Tuning an antibody Fv against a type III secretion chaperone

The target is a type III secretion system chaperone from Comamonadaceae, possibly a single domain of it: MPTLDFPGLVQRYCQSVRLPSPVLDNGALCVIEPEDSSAVILAWDEERDDVVIIVPLDTRSAELDRQQAHDILCAAFVGQNLRGAAVGIDPTTGVLTLWRRLAGEAASLSRLTLDIRNTIEVAQELRR

The starting binder is an antibody Fv with these heavy and light chains: VH: QVQLVQSGAEVKKPGESLKISCKGSGYTFTDDYIGWVRQKPGKGLEWVGIINPGLSLTRYSPSFQGLVTFSADKSSSTAYLQWSSLQASDTAIYYCARRDVRSYNSGLDVWGQGTTVTVSS VL: QSVLTQPPSASGTPGQRVTISCSGGSSNFRVYEINWYQQLPATAPKLLIYNNDKRPSGVSDRFSGSKSGTSASLAISGLQSVDEADYFCAAKLLFLNRHLFGGGTKLTVL

Predicted starting complex, target first:
């Protein structure tokens, strides 16, 4: 049974960082644009009761050479060089994407804020 | 070939219960999701929700939560949609449709023929 | 909450190219996977386009889909009288097992 108030949590987050109130699809998905950063997607996986934080990197997998792809896979091993985030390719767009899960039972405003910040900062580091 | 065959038309009175069926064939029933879609007379399509029989997972659209129940019988490869107490506003055609979980196809690729449910006093 | 908006009707003559638009009310649209369904009179819907621009096996290449960050389009080239139907855009919300339907567009072939 899901116990997370995802809409309430995301609303409190947006308030705390002075973003507009979020538009939620079916109470489970929104796209936000934190100040001076690219889009952040927040989703509620009701099956697992997790918050999923997703940051597209704007790089398509086809733009990577073999060495760059290898280096990204090494960085992503157990999340060790990505501050615990994972990297993947969105199969619809081909875009490299950072993501992480935050368990609903551990999801607080402070924890969501930290996880979003860490994911954005890793994304900025990978873009350089 | 993949097919979904639904049970026949139903005429009911308000307050009665109803269970309609959707039988799958031509694929492994427990591998894929069955979605339910409502279409009221003269209106568009509405998402009711989804069941994965193999994982015993259900997810309802918020507007249908608590109003309907999904179930499935793996041995007969049949999914069910049921109401405990029908209302006149439930009058519609109800479709079942499959989503192939193993493909990256996000669409509902196979549809049943629909079950017409009429609720009137 | 988020709504997919389609024009209620469209029309064309045989041989023409017709487009049907689908737009969202928010920036959430940019992350939708857009599917298109054809519903011929008195029949079940049929998947016509999936994942924004892909055609299932058996669907004519006269049908094509496209998507930008703000809208999606279904194009029908070489319009035929048998194309007269209702057309629905639908969004799948990433990995979530949730679907949103547009209101539908009735296409008339003149």
């Amino acid at each position: 049974m899901p116990t997370l108030d995802f809409p309430g949590l995301v609303q409190r987050y947006c308030q705390s960082v002075r973003l507009p109130s979020p538009v939620l699809d079916n109470g489970a998905l929104c796209v936000i644009e934190p100040e001076d950063s690219s889009a952040v997607i927040l989703a509620w996986d009701e099956e697992r009761d997790d918050v999923v934080i997703i940051v597209p990197l704007d790089t398509r997998s086809a733009e990577l050479d073999r060495q760059q792809a290898h280096d990204i896979l090494c960085a992503a091993f157990v999340g060790q060089n990505l501050r615990g985030a994972a990297v993947g390719i969105d199969p619809t767009t081909g875009v490299l994407t950072l993501w992480r899960r935050l368990a609903g039972e551990a999801a607080s405003l402070s924890r969501l804020t930290l996880d979003i910040r860490n994911t954005i900062e890793v994304a900025q580091e990978l873009r350089r | 070939q993949v097919q979904l065959v639904q049970s026949g038309a139903e005429v009911k009175k308000p307050g009665e219960s109803l269970k309609i069926s959707c039988k799958g064939s031509g694929y492994t029933f427990t591998d894929d999701y069955i979605g339910w879609v409502r279409q009221k007379p003269g209106k568009g399509l509405e998402w009711v929700g989804i069941i994965n029989p193999g994982l015993s997972l259900t997810r309802y659209s918020p507007s249908f939560q608590g109003l309907v129940t999904f179930s499935a019988d793996k041995s007969s490869s049949t999914a069910y949609l049921q109401w405990s107490s029908l209302q006149a506003s439930d009058t519609a055609i109800y479709y079942c449709a499959r989503r192939d979980v193993r493909s990256y196809n996000s669409g509902l690729d196979v549809w049943g023929q629909g079950t017409t449910v009429t609720v009137s006093s | 909450q988020s709504v997919l908006t389609q024009p209620p009707s469209a029309s064309g003559t045989p041989g023409q190219r017709v487009t049907i638009s689908c737009s969202g009310g928010s920036s959430n649209f940019r992350v939708y996977e857009i599917n298109w369904y054809q519903q011929l009179p008195a029949t079940a819907p049929k998947l016509l386009i999936y994942n924004n621009d892909k055609r299932p096996s058996g669907v004519s290449d006269r049908f094509s889909g496209s998507k930008s960050g703000t809208s999606a389009s279904l194009a029908i080239s070489g319009l035929q009288s048998v194309d007269e139907a209702d057309y629905f855009c639908a969004a799948k919300l990433l990995f979530l097992n949730r679907h949103l339907f547009g209101g539908g567009t009735k296409l008339t072939v003149l």

The site spans several target strands and their adjoining loops. The strands offer hydrophobic side chains, including Leu29, Val31, Ile41, Ala43, Val52 and Ile54, while Asp25, Glu33, Asp45, Glu46, Glu47 and Asp90 add negative charge. The Fv starts out engaging this surface mainly through its light-chain loops CDR-L1 and CDR-L3.

Numbering runs sequentially along each chain and follows no antibody scheme. All structures and binding outcomes here are computed predictions, not measurements. Each candidate is built on, and compared with, the best design so far, called the working design.

1. Problem: Which way does light Ser27→Thr move binding? Solution: Downward, in the prediction. This CDR-L1 serine only grazes target Val31, and with threonine the Fv cannot be placed reliably. The added methyl may crowd the loop, though no contacts confirm it. The starting Fv remains the working design.

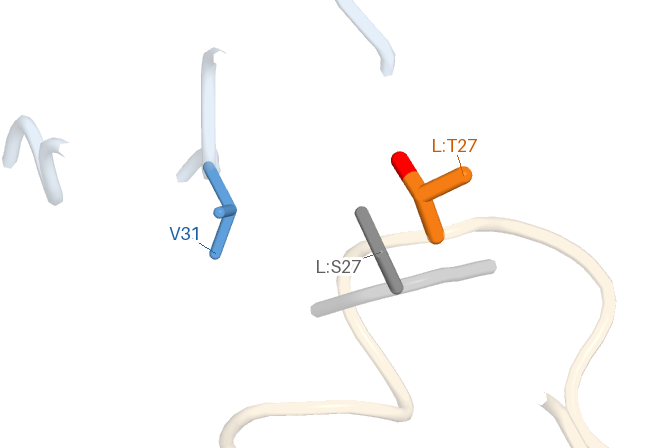
Light Ser27→Thr beside target Val31, with the old side chain gray, the new one orange and the target's residues blue. The close-ups each come from a single predicted structure, whose polar contacts are dashed; the text follows the consensus of the predictions, so the two can differ.

2. Problem: What's the likely effect of light Val31→Ala? Solution: A predicted gain in binding. In CDR-L1, valine rests against target Val31 and Ile41. Alanine keeps Ile41 and trades Val31 for target Leu29, while light Arg30 gains contact with target Ala39. A smaller side chain may let the loop settle better against these hydrophobic strands. The substitution is carried forward.

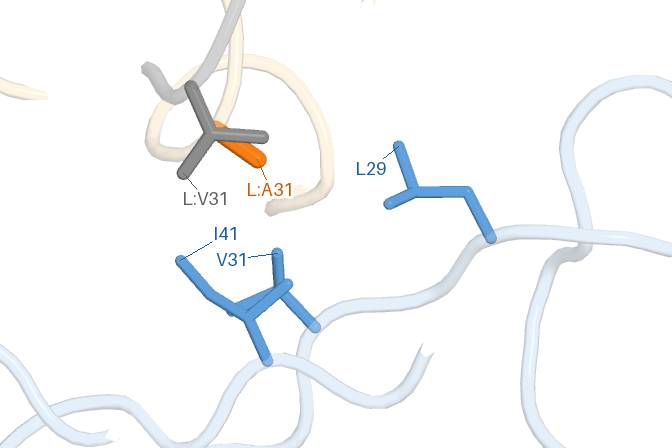
Light Val31→Ala with target Leu29, Val31 and Ile41.

3. Problem: Is light Arg98→Trp predicted to improve on the working design? Solution: Yes, an improvement. This CDR-L3 arginine begins with a salt bridge to target Glu46, but by now only brushes that residue and Asn26. Tryptophan lies against target Asn26 and Ala28, and light Gln1 gains a hydrogen bond to the target Asn26 backbone. A broad ring probably offers more here than a loosely paired charge. Tryptophan joins the working design.

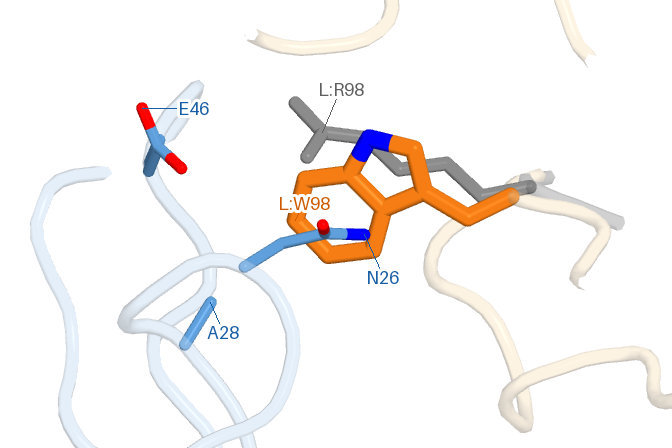
Light Arg98→Trp with target Asn26, Ala28 and Glu46.

4. Problem: Would light Asn28→Ser hurt how the binder sticks? Solution: Yes, it's predicted to hurt badly. The CDR-L1 asparagine hydrogen-bonds to target Asp25 and the backbone of Val23, Leu29 and Val31, and nestles against Asp25, Leu29 and Cys30. With serine, no dependable binding arrangement emerges. Its short hydroxyl side chain probably cannot span the partners that the amide reaches. Asparagine stays.

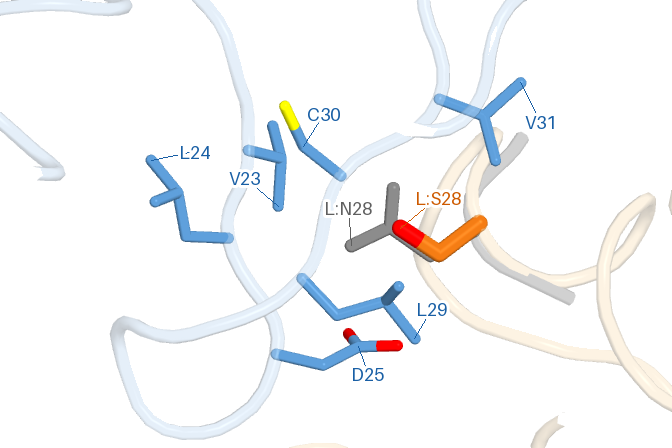
Light Asn28→Ser with target Val23, Leu24, Asp25, Leu29, Cys30 and Val31.

5. Problem: Does the light Ala31→Gly candidate bind more tightly? Solution: No, predicted binding is far weaker. Glycine removes the methyl that meets target Ile41, and the Fv's placement becomes uncertain. Lost packing and a floppier loop could both contribute. Alanine is kept.

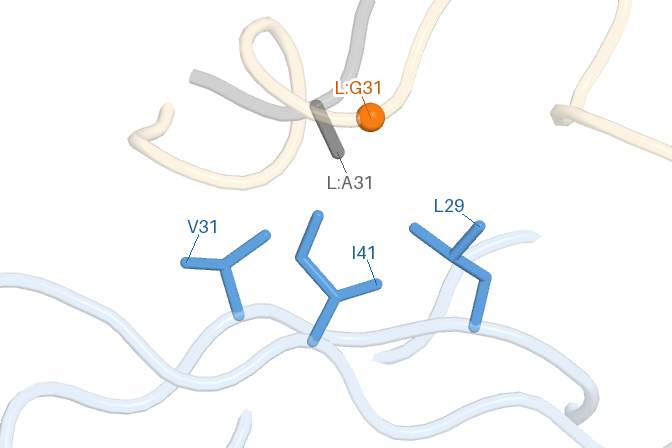
Light Ala31→Gly with target Leu29, Val31 and Ile41.

6. Problem: Does light Asn28→Phe do anything to binding? Solution: Yes, it greatly weakens modelled binding. A phenyl ring cannot replace the amide's hydrogen bonds to target Asp25 and the nearby backbone, and no trustworthy complex results. With both serine and phenylalanine faring poorly, asparagine's particular shape and polarity seem to matter. The working design is unchanged.

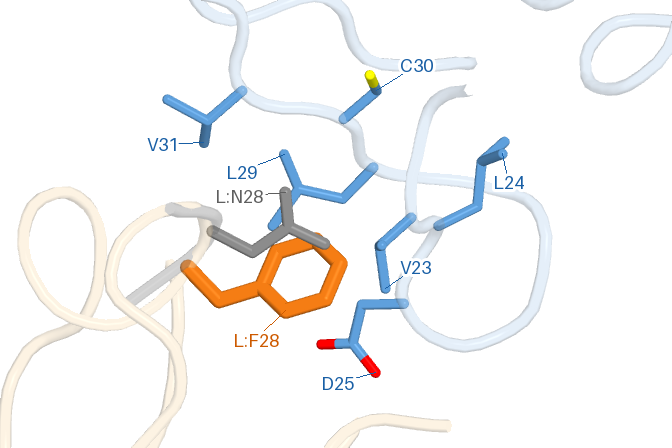
Light Asn28→Phe with target Val23, Leu24, Asp25, Leu29, Cys30 and Val31.

7. Problem: In which direction does heavy Arg59→Tyr take binding? Solution: Downward, as computed. The CDR-H2 arginine skims target Glu47, whereas tyrosine finds no lasting partner. CDR-H3 gains contacts with target Thr92, Thr93 and Gly94, but contacts elsewhere with target Asp25, Val31 and Glu47 are lost. Positive charge may be useful beside this acidic loop, and arginine stays.

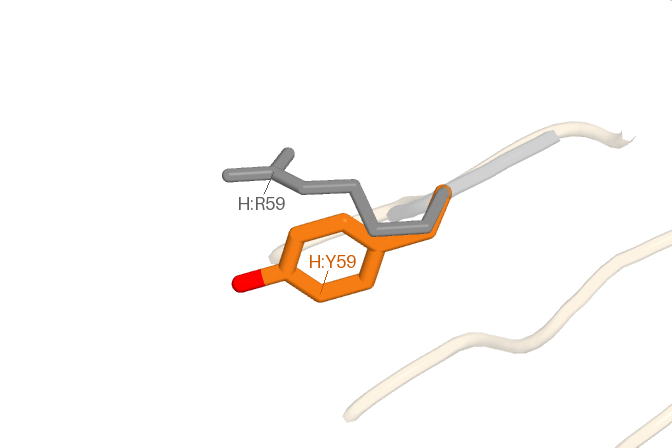
Heavy Arg59→Tyr, with the old binder laid onto the new pose and no target residue near enough to draw.

8. Problem: What is light Phe95→Ala likely to do? Solution: A large loss in binding is expected. The CDR-L3 ring covers target Ala43, Asp45 and Val52, while alanine scarcely reaches target Leu29 and Ala43. The Fv shifts, giving heavy Tyr104 new partners but losing contacts with target Asn26 and Glu47. The ring appears to be an anchor, and it is retained.

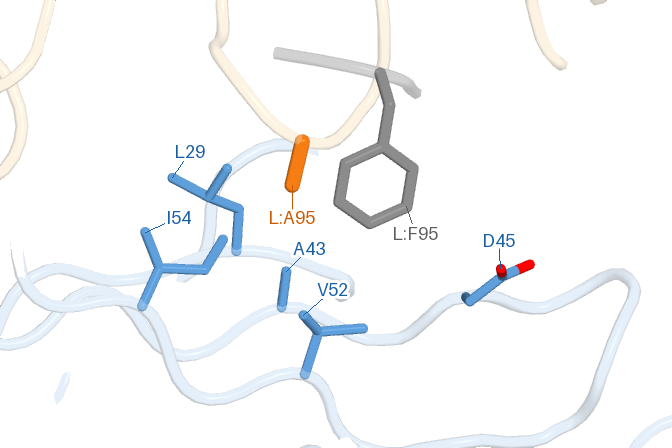
Light Phe95→Ala with target Leu29, Ala43, Asp45, Val52 and Ile54.

9. Problem: Is heavy Arg59→His an improvement? Solution: No, a predicted step backward. Histidine loses arginine's faint contact with target Glu47. Light-chain hydrogen bonds to target Asp25 and Asn26 also go, as does packing against Ala28. Like tyrosine, the mostly neutral histidine lacks a long, positively charged arm, which could explain both results. The candidate is dropped.

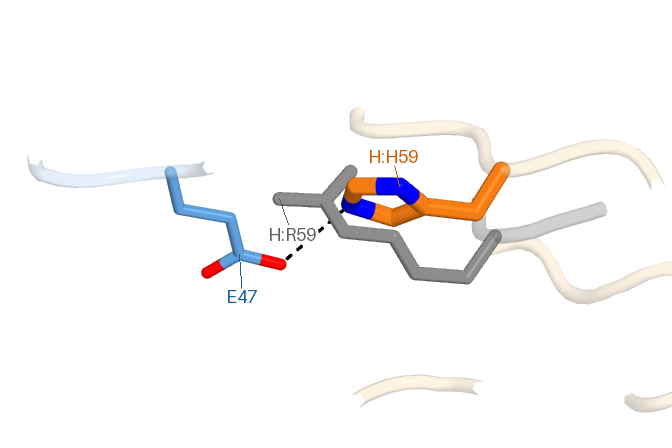
Heavy Arg59→His with target Glu47.

10. Problem: Would heavy Tyr33→His together with heavy Ser103→Gly hurt binding? Solution: No, the pair is predicted to help. Neither position, in CDR-H1 and CDR-H3 respectively, holds on to the target before or after, and some light-chain contacts with target Asp25 and Val31 disappear. The contacts don't explain the gain, and neither substitution can be credited alone. Both are carried forward.

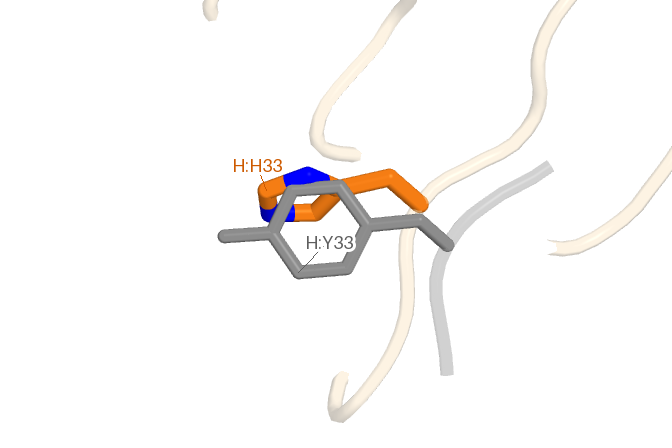
Heavy Tyr33→His, with no target residue near enough to draw.

11. Problem: Does heavy Val101→Thr tighten binding? Solution: No, computed binding is weaker. The substitution swaps a methyl for a hydroxyl in CDR-H3, and neither side chain consistently meets the target. Light Leu94 gains packing against target Leu29, which leaves the loss unexplained. Valine stays.

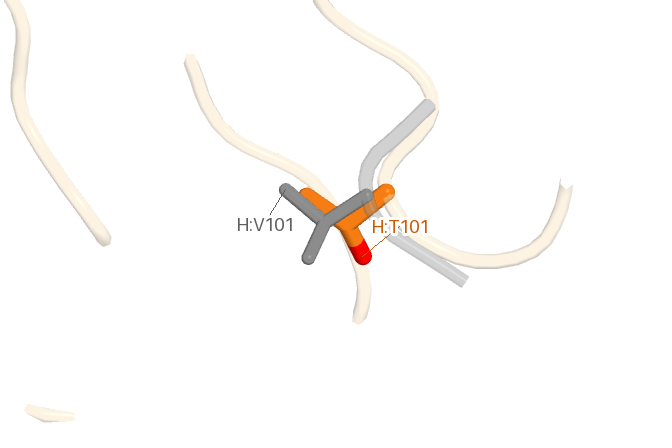
Heavy Val101→Thr, with no target residue within drawing range.

12. Problem: Does light Asp53→Asn change binding at all? Solution: Not really, it's predicted to be neutral. This CDR-L2 position has no stable target contact with or without its charge, which may be why it matters little. Light Asn28 regains packing against target Asp25, to no evident benefit. The working design keeps aspartate.

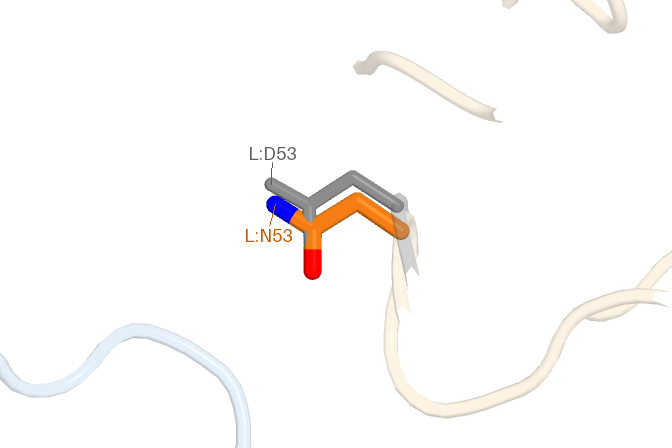
Light Asp53→Asn, with no target residue close enough to show.

13. Problem: Which way does binding go with heavy Val101→Thr plus light Leu94→Phe? Solution: Predicted binding deteriorates. In CDR-L3, leucine lightly touches target Leu29, Ile41 and Ile54, and the larger phenylalanine packs against the latter two. Other light-chain contacts with target Asp25 and Val31 return, while the threonine still has no steady partner. Because threonine is unfavorable alone, the ring cannot be blamed, but its packing does not rescue the pair. Neither is kept.

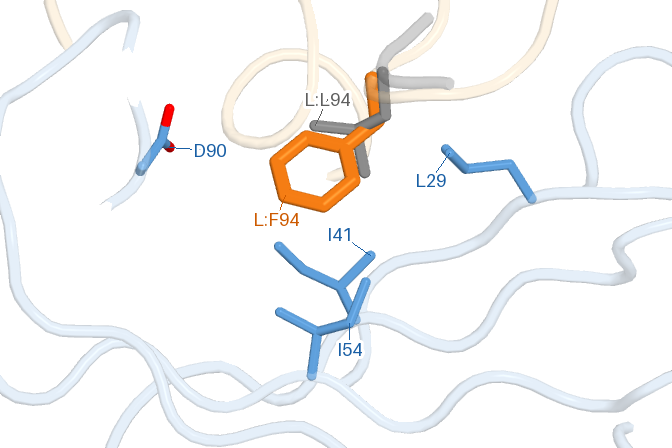
Light Leu94→Phe with target Leu29, Ile41, Ile54 and Asp90.

14. Problem: What effect should heavy Ser106→Ala have? Solution: A large predicted loss in binding. Neither residue at this CDR-H3 position steadily engages the target, and the light chain actually gains contacts with target Leu29 and Val31. The hydroxyl might support the loop's shape, but the contacts offer no explanation. Serine remains.

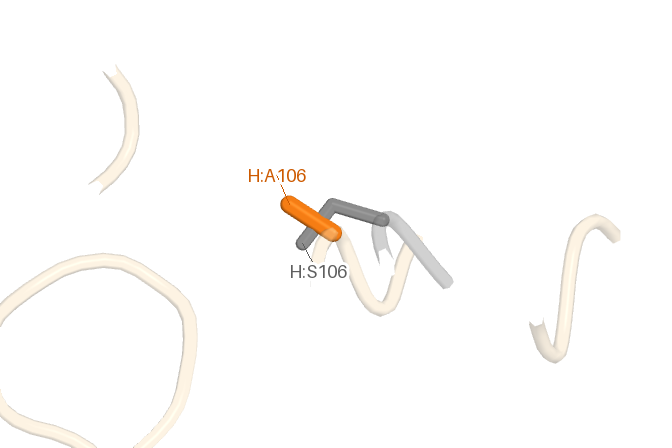
Heavy Ser106→Ala, with no target residue near enough to draw.

15. Problem: Does light Lys92→Gly improve on the working design? Solution: No, it is modelled as a step backward. Neither residue has a lasting target contact, but the surroundings change. Light Ser2 and Leu93 let go of target Asp25, and light Phe95 trades target Asp45 for Ile54. Light Asn28 and Tyr32 gain packing without making up the loss. Glycine may loosen CDR-L3, and lysine is retained.

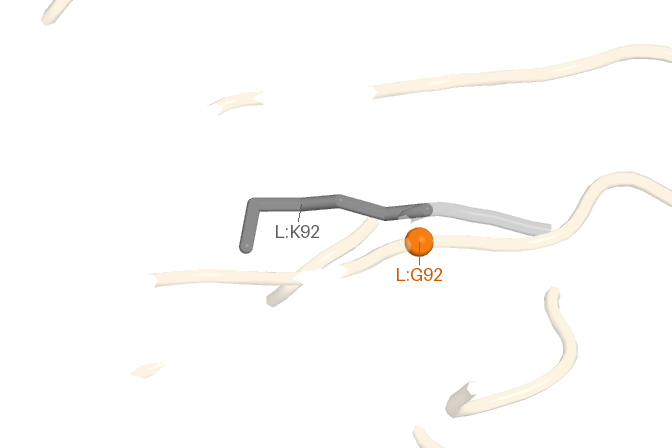
Light Lys92→Gly, with no target residue within drawing range.

16. Problem: Would heavy Leu57→Ile hurt binding? Solution: No, the prediction shows no real effect. In CDR-H2, leucine grazes target Glu47 and isoleucine sits more snugly against it. Closer hydrophobic contact with a charged loop residue probably earns little. Leucine stays.

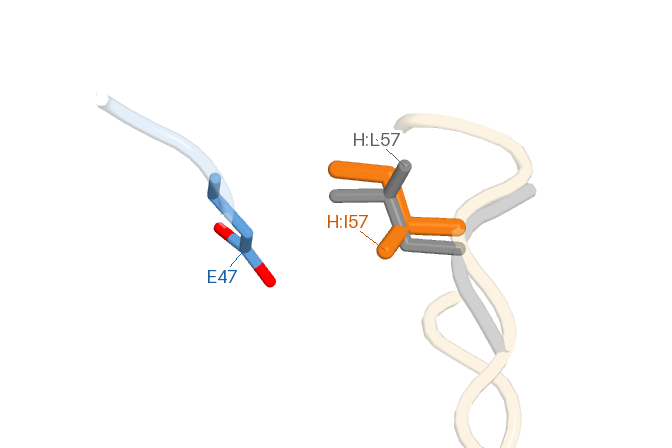
Heavy Leu57→Ile with target Glu47.

The best design overall is candidate 10, which is predicted to bind far better than the start. It carries light Val31→Ala, light Arg98→Trp, heavy Tyr33→His and heavy Ser103→Gly.

Its sequence is: VH: QVQLVQSGAEVKKPGESLKISCKGSGYTFTDDHIGWVRQKPGKGLEWVGIINPGLSLTRYSPSFQGLVTFSADKSSSTAYLQWSSLQASDTAIYYCARRDVRGYNSGLDVWGQGTTVTVSS VL: QSVLTQPPSASGTPGQRVTISCSGGSSNFRAYEINWYQQLPATAPKLLIYNNDKRPSGVSDRFSGSKSGTSASLAISGLQSVDEADYFCAAKLLFLNWHLFGGGTKLTVL

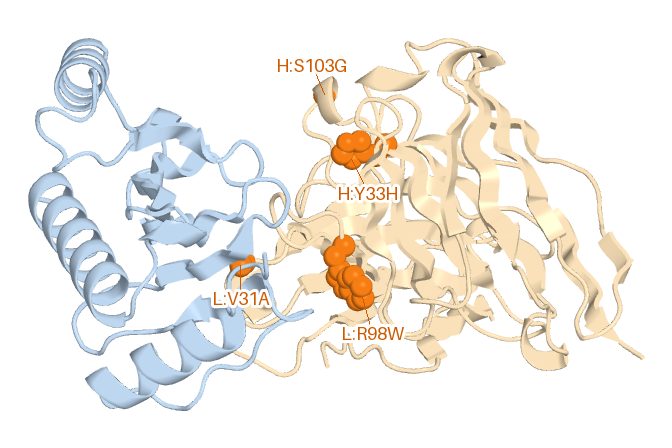
The final complex, with the target pale blue, the binder pale orange and the side chains that differ from the start as orange spheres.

For this target, the predictions favor a light chain that combines precise hydrogen bonding with well-fitted packing. Light Asn28 supplies an amide for target Asp25 and the nearby backbone, and light Phe95 lays a large ring over target Ala43, Asp45 and Val52. At light position 31, alanine suits target Ile41 better than either valine or glycine. At light position 98, tryptophan against target Asn26 is preferred to arginine. Light Arg30 pairs with target Glu33, light Tyr32 bonds to target Asp25, and light Leu93 and Leu96 cover target Leu29, though no candidate tests these positions.

On the heavy chain, the predictions favor Arg59, which forms a salt bridge with target Glu46 in the final complex, and His33 with Gly103 as a pair. They argue against replacing the light Asn28 amide, trimming the light Phe95 ring or putting threonine at light position 27. They also favor keeping heavy Val101, heavy Ser106 and light Lys92, where substitutions cost predicted binding even though none of these residues steadily touches the target.